The binder covers a largely hydrophobic helical surface, edged with charged residues, and the neighboring N-terminal segment of its target, inosine-5-monophosphate dehydrogenase from Flavobacteriaceae. All structures and binding effects here are computed, not measured.

Target sequence: MAIKNFKSPDTKTGILPDKILVSDYMVPRNRLITFTPKLSIGEAMQILVTNNIAGACVLDEDDAILGMISEGDCMKKIANSRYYNIPLHDQTVEEYMETIVESIKGDTNIFDAAHMFCTSRRNRFPVTEGNKIIGQISRKDVLKAALEMR

Starting minibinder, 64 residues: MNEEDKAYYFELDGIADVSILDDEDGIVVMVRTKTSAYILYTDNDEDKTLEDIKEFLREALKKQ

In silico complex, binder last:
Amino acid sequence: MAIKNFKSPDTKTGILPDKILVSDYMVPRNRLITFTPKLSIGEAMQILVTNNIAGACVLDEDDAILGMISEGDCMKKIANSRYYNIPLHDQTVEEYMETIVESIKGDTNIFDAAHMFCTSRRNRFPVTEGNKIIGQISRKDVLKAALEMR
Amino acid sequence: MNEEDKAYYFELDGIADVSILDDEDGIVVMVRTKTSAYILYTDNDEDKTLEDIKEFLREALKKQ
């Protein structure tokens, strides 16, 4: 195997990692689909499927992250509901969301973000400033950012 | 795409940390040393093992 266009590292021509931030390459908050905690599982699944997205953050009214829920999480609940009488419209995302949510701060450099994607099972993280969500970054966003610097 | 996670991390001989992101759009190798950071790219789709990448980096970084 050969890596073409690889040049020997040079300390004088290296990239300054603190200047390449997650907040520069994330999908900003105003383009994110997010859920309220009282949204039903059925509605959440419909939104995820209709918009072709794998999951969404569950937020309070102040944009603080309460949890995350995925299409897989919704599918598990739909399958378990069977007609054993757990109606989906009565079950909310807050009841089934993952409440331990790993996030990235907006001022995180892209190299640290890449490391997080390499050591985590997740392919996306919410991006925060303080306690509030400001966007979302995916592994593909980091790859795209790196390719753009080519 | 989720079932084909192509992200790899390793530390190289105590001198660098290396994060590799690999998918259909390309492969990037993101390298940090104590003093510098680099992004390395490939122009072709040849299969590369992690050991090939480690050996290449060992040689490249020793020339510093």

Each candidate is compared with the reference, the best design so far, beginning with this minibinder. Substitutions always belong to the binder.

## Candidate 1

Would D to T at position 25, with L to Y at position 40, be a step backward? Yes, predicted binding worsens greatly.

In the reference, the binder's loop residue D25 only grazes the target, while L40 on strand 4 rests against target F6. Tyrosine may fit poorly there, but the candidate has no reliable pose to show which substitution is responsible. Neither is kept.

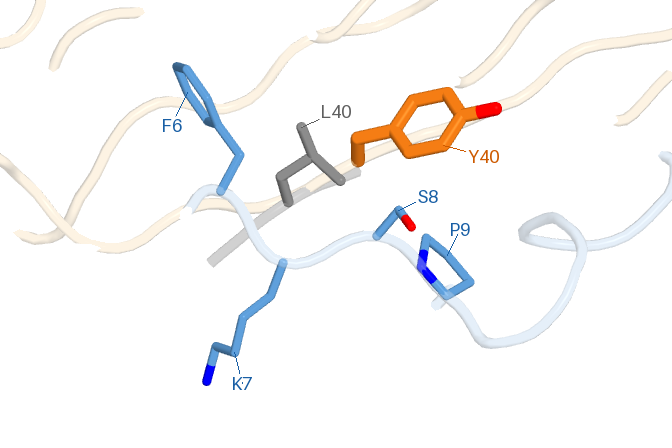
L to Y at position 40, with the old side chain gray, the new one orange, and target F6, K7, S8 and P9 blue. In every panel, a dashed line is a polar contact in that particular model; the text follows the consensus of the predictions, so the two can differ.

## Candidate 2

Where does S to N at position 19, with A to F at position 60, belong: stronger binder, weaker binder, or no change? A much weaker binder, by prediction.

Binder S19 on strand 2 meets target A114, and A60 on the binder's helix meets target P9. Enlarging these small residues may crowd the interface, though no dependable pose emerges to confirm it. The reference stays.

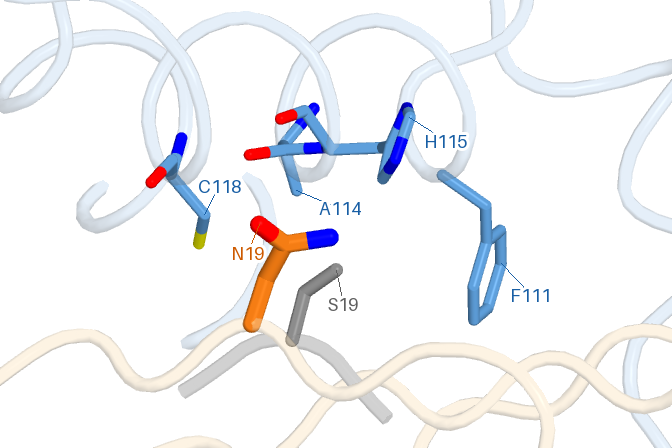
S to N at position 19, overlaid on the reference pose near target A114 and C118.

## Candidate 3

Would I to Y at position 20, with Y to F at position 41, help or hurt the interaction? It is predicted to hurt badly.

Binder I20 hardly reaches target C118. Binder Y41, on strand 4, lies against target A146, L147 and R150 and hydrogen-bonds to the A146 backbone. The candidate cannot be placed confidently, so contacts do not explain the loss. Both substitutions are dropped.

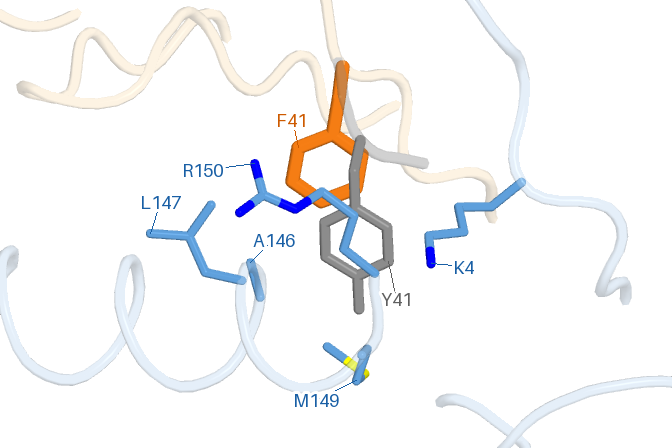
Y to F at position 41, near target A146, L147 and R150.

## Candidate 4

Could S to D at position 19, with D to E at position 23, boost affinity? No, computed binding falls sharply.

The binder's D23 forms a salt bridge with target K140. Glutamate keeps the charge but lengthens its reach, while aspartate at 19 could bury a charge beside target A114. Without a trustworthy pose, both explanations remain guesses. The reference stands.

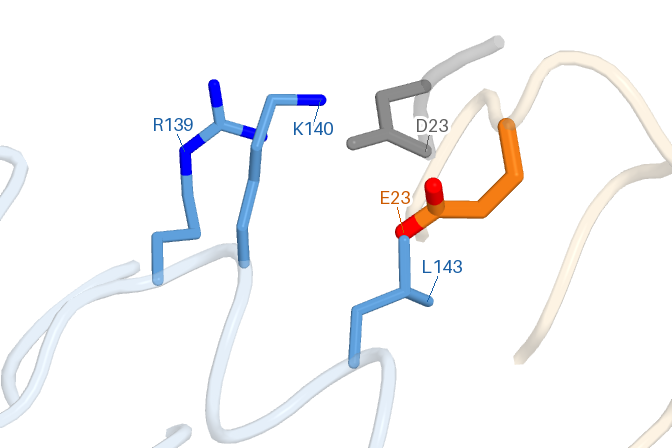
D to E at position 23, overlaid on the reference pose near target K140 and L143.

## Candidate 5

Should you prioritize D to V at position 43, with K to V at position 48? No, predicted binding falls, so neither is kept.

Binder loop residue K48 contacts target M1, A2 and I3 and hydrogen-bonds to the A2 backbone, whereas binder D43 makes little contact. Both valines settle on target F6 instead. The pose shifts, and binder R32 and A37 lose their packing against target F111, which may account for the decline.

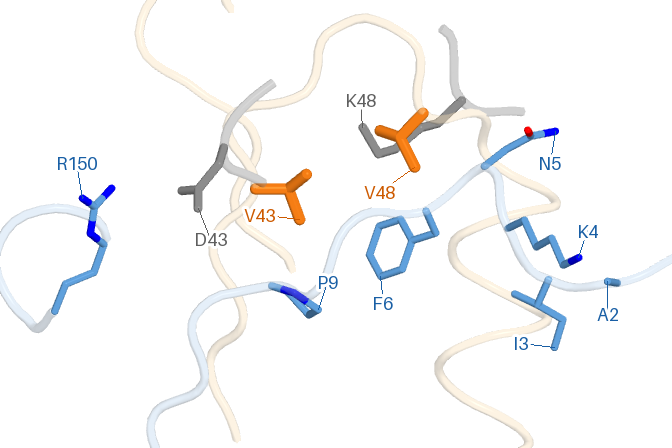
K to V at position 48 and D to V at position 43, near target I3 and F6.

## Candidate 6

Would D to V at position 22, with M to F at position 30, set this binder back? No, it is a predicted step forward.

On strand 3, binder M30 touches target I110, F111 and A114. Phenylalanine keeps these and adds target V142 and A146, plausibly filling the hydrophobic patch better. Binder position 22 goes from no steady contact to brushing target L143, and may also contribute. The pair enters the reference.

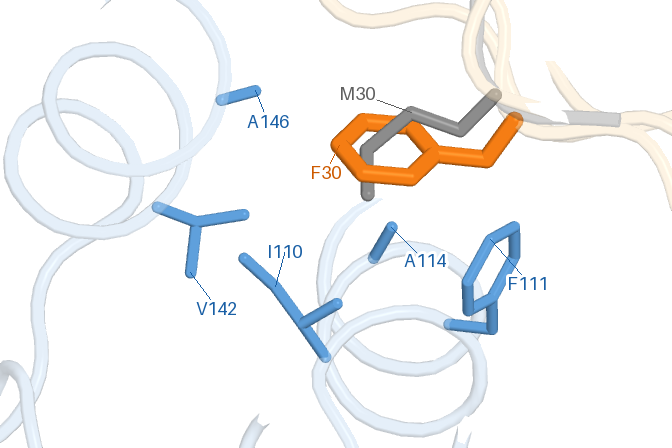
M to F at position 30, among target I110, F111, A114, V142 and A146.

## Candidate 7

Does E to R at position 24, with K to F at position 48, give a stronger binder, a weaker one, or no change? Essentially no change is predicted.

Reversing the charge at 24 removes a salt bridge with target K140. Binder F48 touches target I3, where lysine also reaches M1. The effects may be small or may cancel, and the reference is retained.

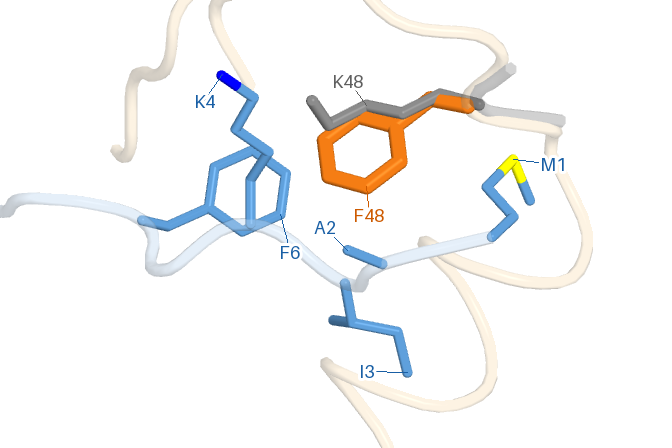
K to F at position 48, near target M1, I3 and F6.

## Candidate 8

Would G to I at position 26, with K to F at position 48, help or hurt? It helps modelled binding.

Binder I26 skims target L147 and R150, where glycine has no steady contact. Binder F48 lies against target M1 and I3, nonpolar partners that suit a ring. Added hydrophobic contact may outweigh the lost salt bridge between binder E24 and target K140, but neither substitution is isolated. Both join the reference.

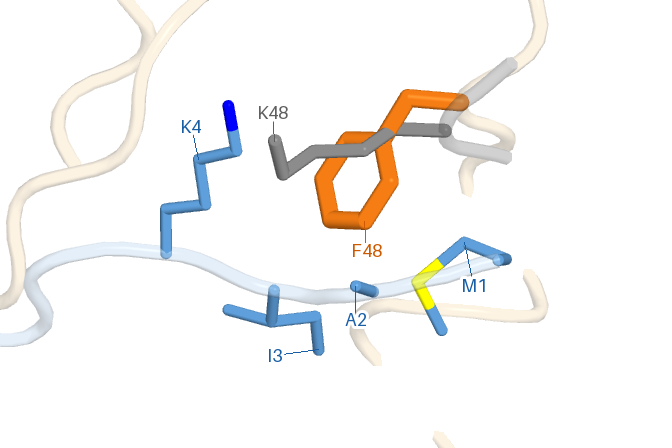
K to F at position 48, near target M1, A2, I3 and K4.

## Candidate 9

Could Y to Q at position 41, with D to L at position 52, raise affinity? No, binding is expected to weaken.

Glutamine gives up the tyrosine's hydrogen bonds and its packing against target K7, A146, L147 and R150. On the binder's helix, L52 meets target M1 more fully than aspartate does, but apparently cannot compensate. Neither is carried forward.

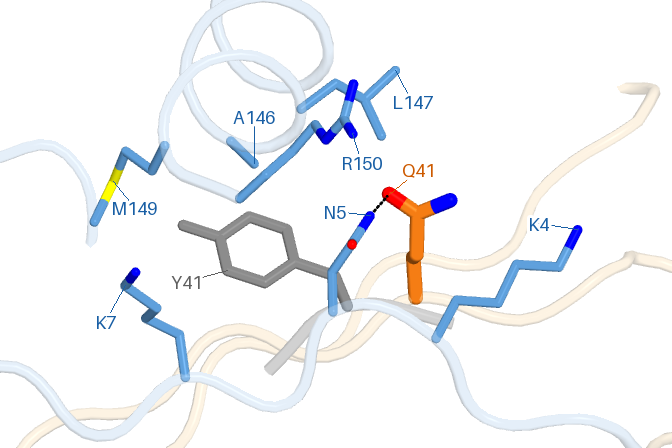
Y to Q at position 41, near target K7, A146, L147 and R150.

## Candidate 10

Does L to Q at position 40, with F to V at position 48, deserve priority? Not particularly, since predicted binding is about level.

Binder Q40 keeps the contact with target F6 and adds a hydrogen bond to the target's K7 backbone. The shorter V48 loses touch with target M1 and I3. Gain and loss may offset each other, and the reference stays.

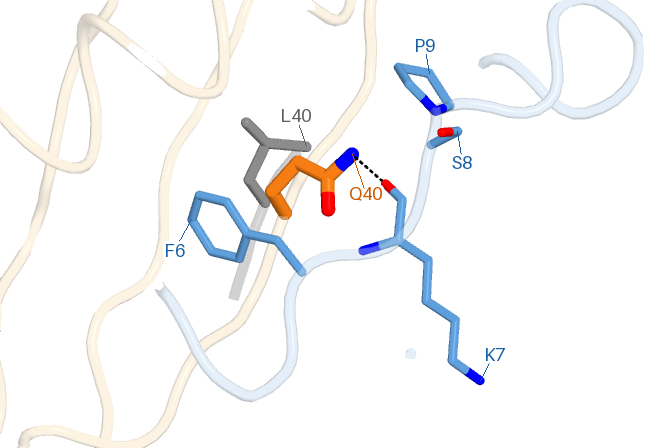
L to Q at position 40, near target F6 and K7.

## Candidate 11

Would F to W at position 30, with V to A at position 31, be a step backward? Yes, a large one in predicted binding.

Binder W30 keeps the phenylalanine's contacts and adds target I110 and M149, while position 31 only grazes target F111 either way. The contacts do not explain the drop. Tryptophan may be too bulky, or alanine may destabilize the strand. Both are discarded.

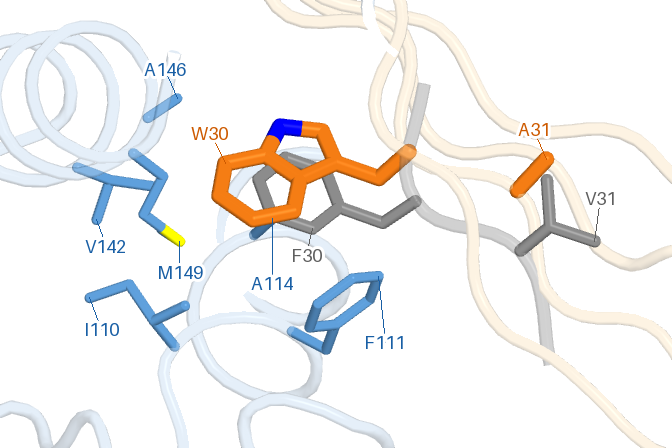
F to W at position 30 and V to A at position 31, near target I110, F111 and M149.

## Candidate 12

Which bin fits V to L at position 28, with R to L at position 32: stronger, weaker, or unchanged? Far weaker, as computed.

On strand 3, binder V28 touches target L143, and binder R32 lies along target F111 while pairing with D112. Leucine cannot form that salt bridge, and may crowd position 28, though no reliable pose shows either effect. The reference holds.

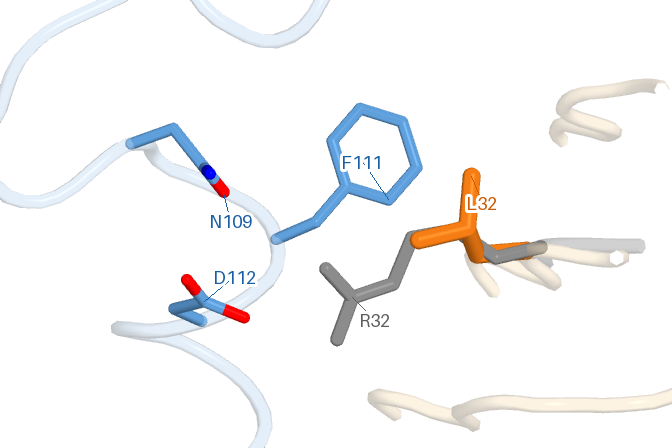
R to L at position 32, overlaid on the reference pose near target F111 and D112.

## Candidate 13

Would Y to F at position 41, with D to S at position 52, help or hurt? Neither, really, according to the prediction.

Binder F41 loses the tyrosine's hydrogen bonds but still rests on target A146, L147 and R150. Binder position 52 remains marginal. Set beside the glutamine candidate, this suggests that the ring matters more than the hydroxyl. The reference keeps Y41 and D52.

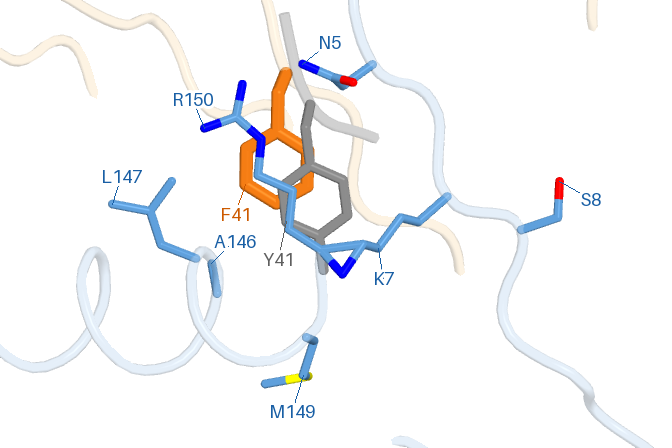
Y to F at position 41, near target K7, A146, L147 and R150.

## Candidate 14

Could F to H at position 30, with Y to V at position 38, strengthen binding? No, predicted binding drops steeply.

Binder H30 retains target F111 and A114 but loses V142 and A146, and binder Y41 also lets go of A146. Position 38 makes little contact either way. A polar ring probably suits this nonpolar patch poorly, although valine may share the blame. Neither is kept.

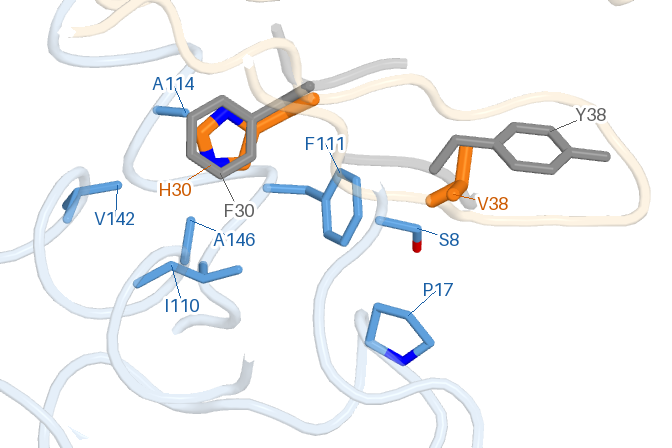
F to H at position 30 and Y to V at position 38, near target F111, V142 and A146.

## Candidate 15

Should you favor K to S at position 6, with D to S at position 52? There is no particular reason to, as computed binding hardly moves.

Binder K6 touches target R139 despite their like charges. Serine replaces this with a hydrogen bond involving the backbone, perhaps an even trade. Binder position 52 loses only faint contacts. The reference remains.

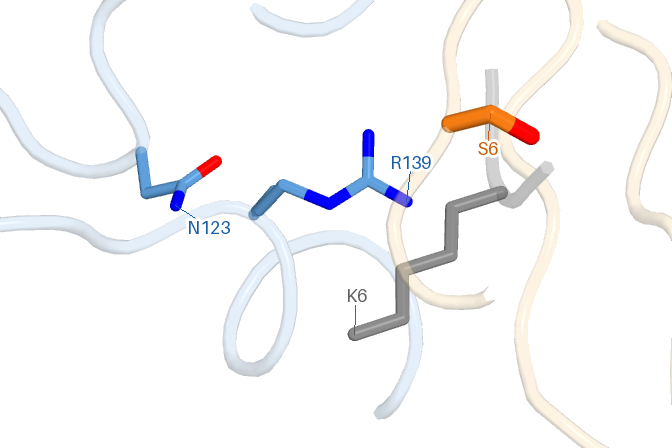
K to S at position 6, near target N123 and R139.

## Candidate 16

Would Y to Q at position 8, with F to M at position 56, be a setback? Yes, modelled binding is far worse.

F56 on the binder's helix contacts target I3 and F6, whereas methionine meets target M1 instead. Binder Q8 loses the tyrosine's slight touch on target C118, and the pose shifts. Either ring may help hold the binder in position. Both substitutions are dropped.

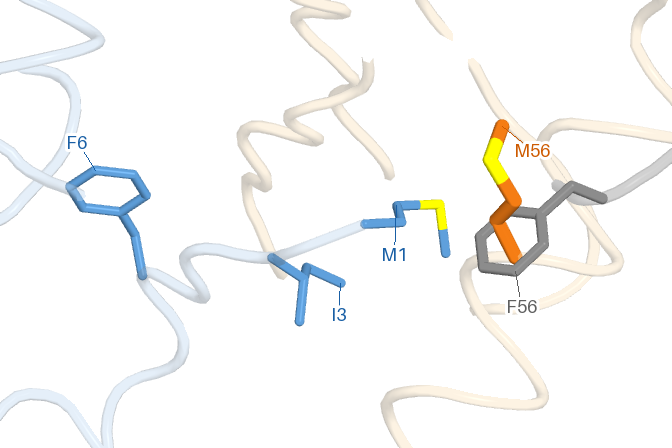
F to M at position 56, near target M1, I3 and F6.

## What the predictions favor

Candidate 8 is the best overall, with far better predicted binding than the start. It carries D to V at position 22, G to I at position 26, M to F at position 30 and K to F at position 48.

Final sequence: MNEEDKAYYFELDGIADVSILVDEDIIVVFVRTKTSAYILYTDNDEDFTLEDIKEFLREALKKQ

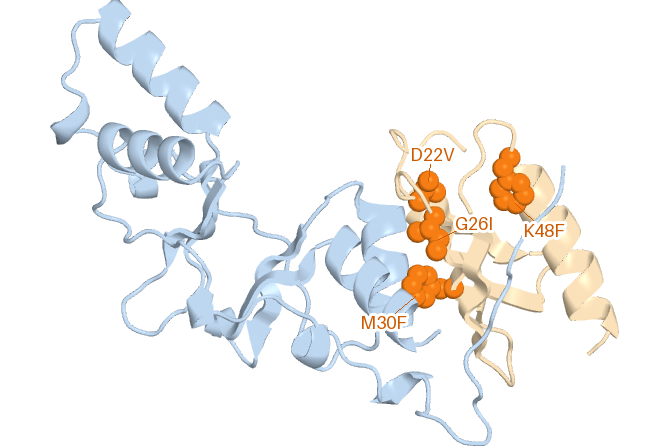
The final complex, with the target pale blue, the binder pale orange and side chains that differ from the start as orange spheres.

Because substitutions come in pairs, preferences at single positions are inferences. At the center, the predictions favor phenylalanine at binder position 30, against target F111, A114, V142 and A146, flanked by the binder's nonpolar L21, V28 and I39. They also favor an aromatic ring, Y or F, at 41, and keeping binder F56 against target I3 and F6.

At the edges, the favored designs retain an acid at binder position 23 for target K140 and a base at 32 for target D112. Binder positions 6, 24, 48 and 52 appear more forgiving. The predictions argue against enlarging the binder's small residues at 19 and 60, placing histidine or tryptophan at 30, or removing the rings at 41 and 56.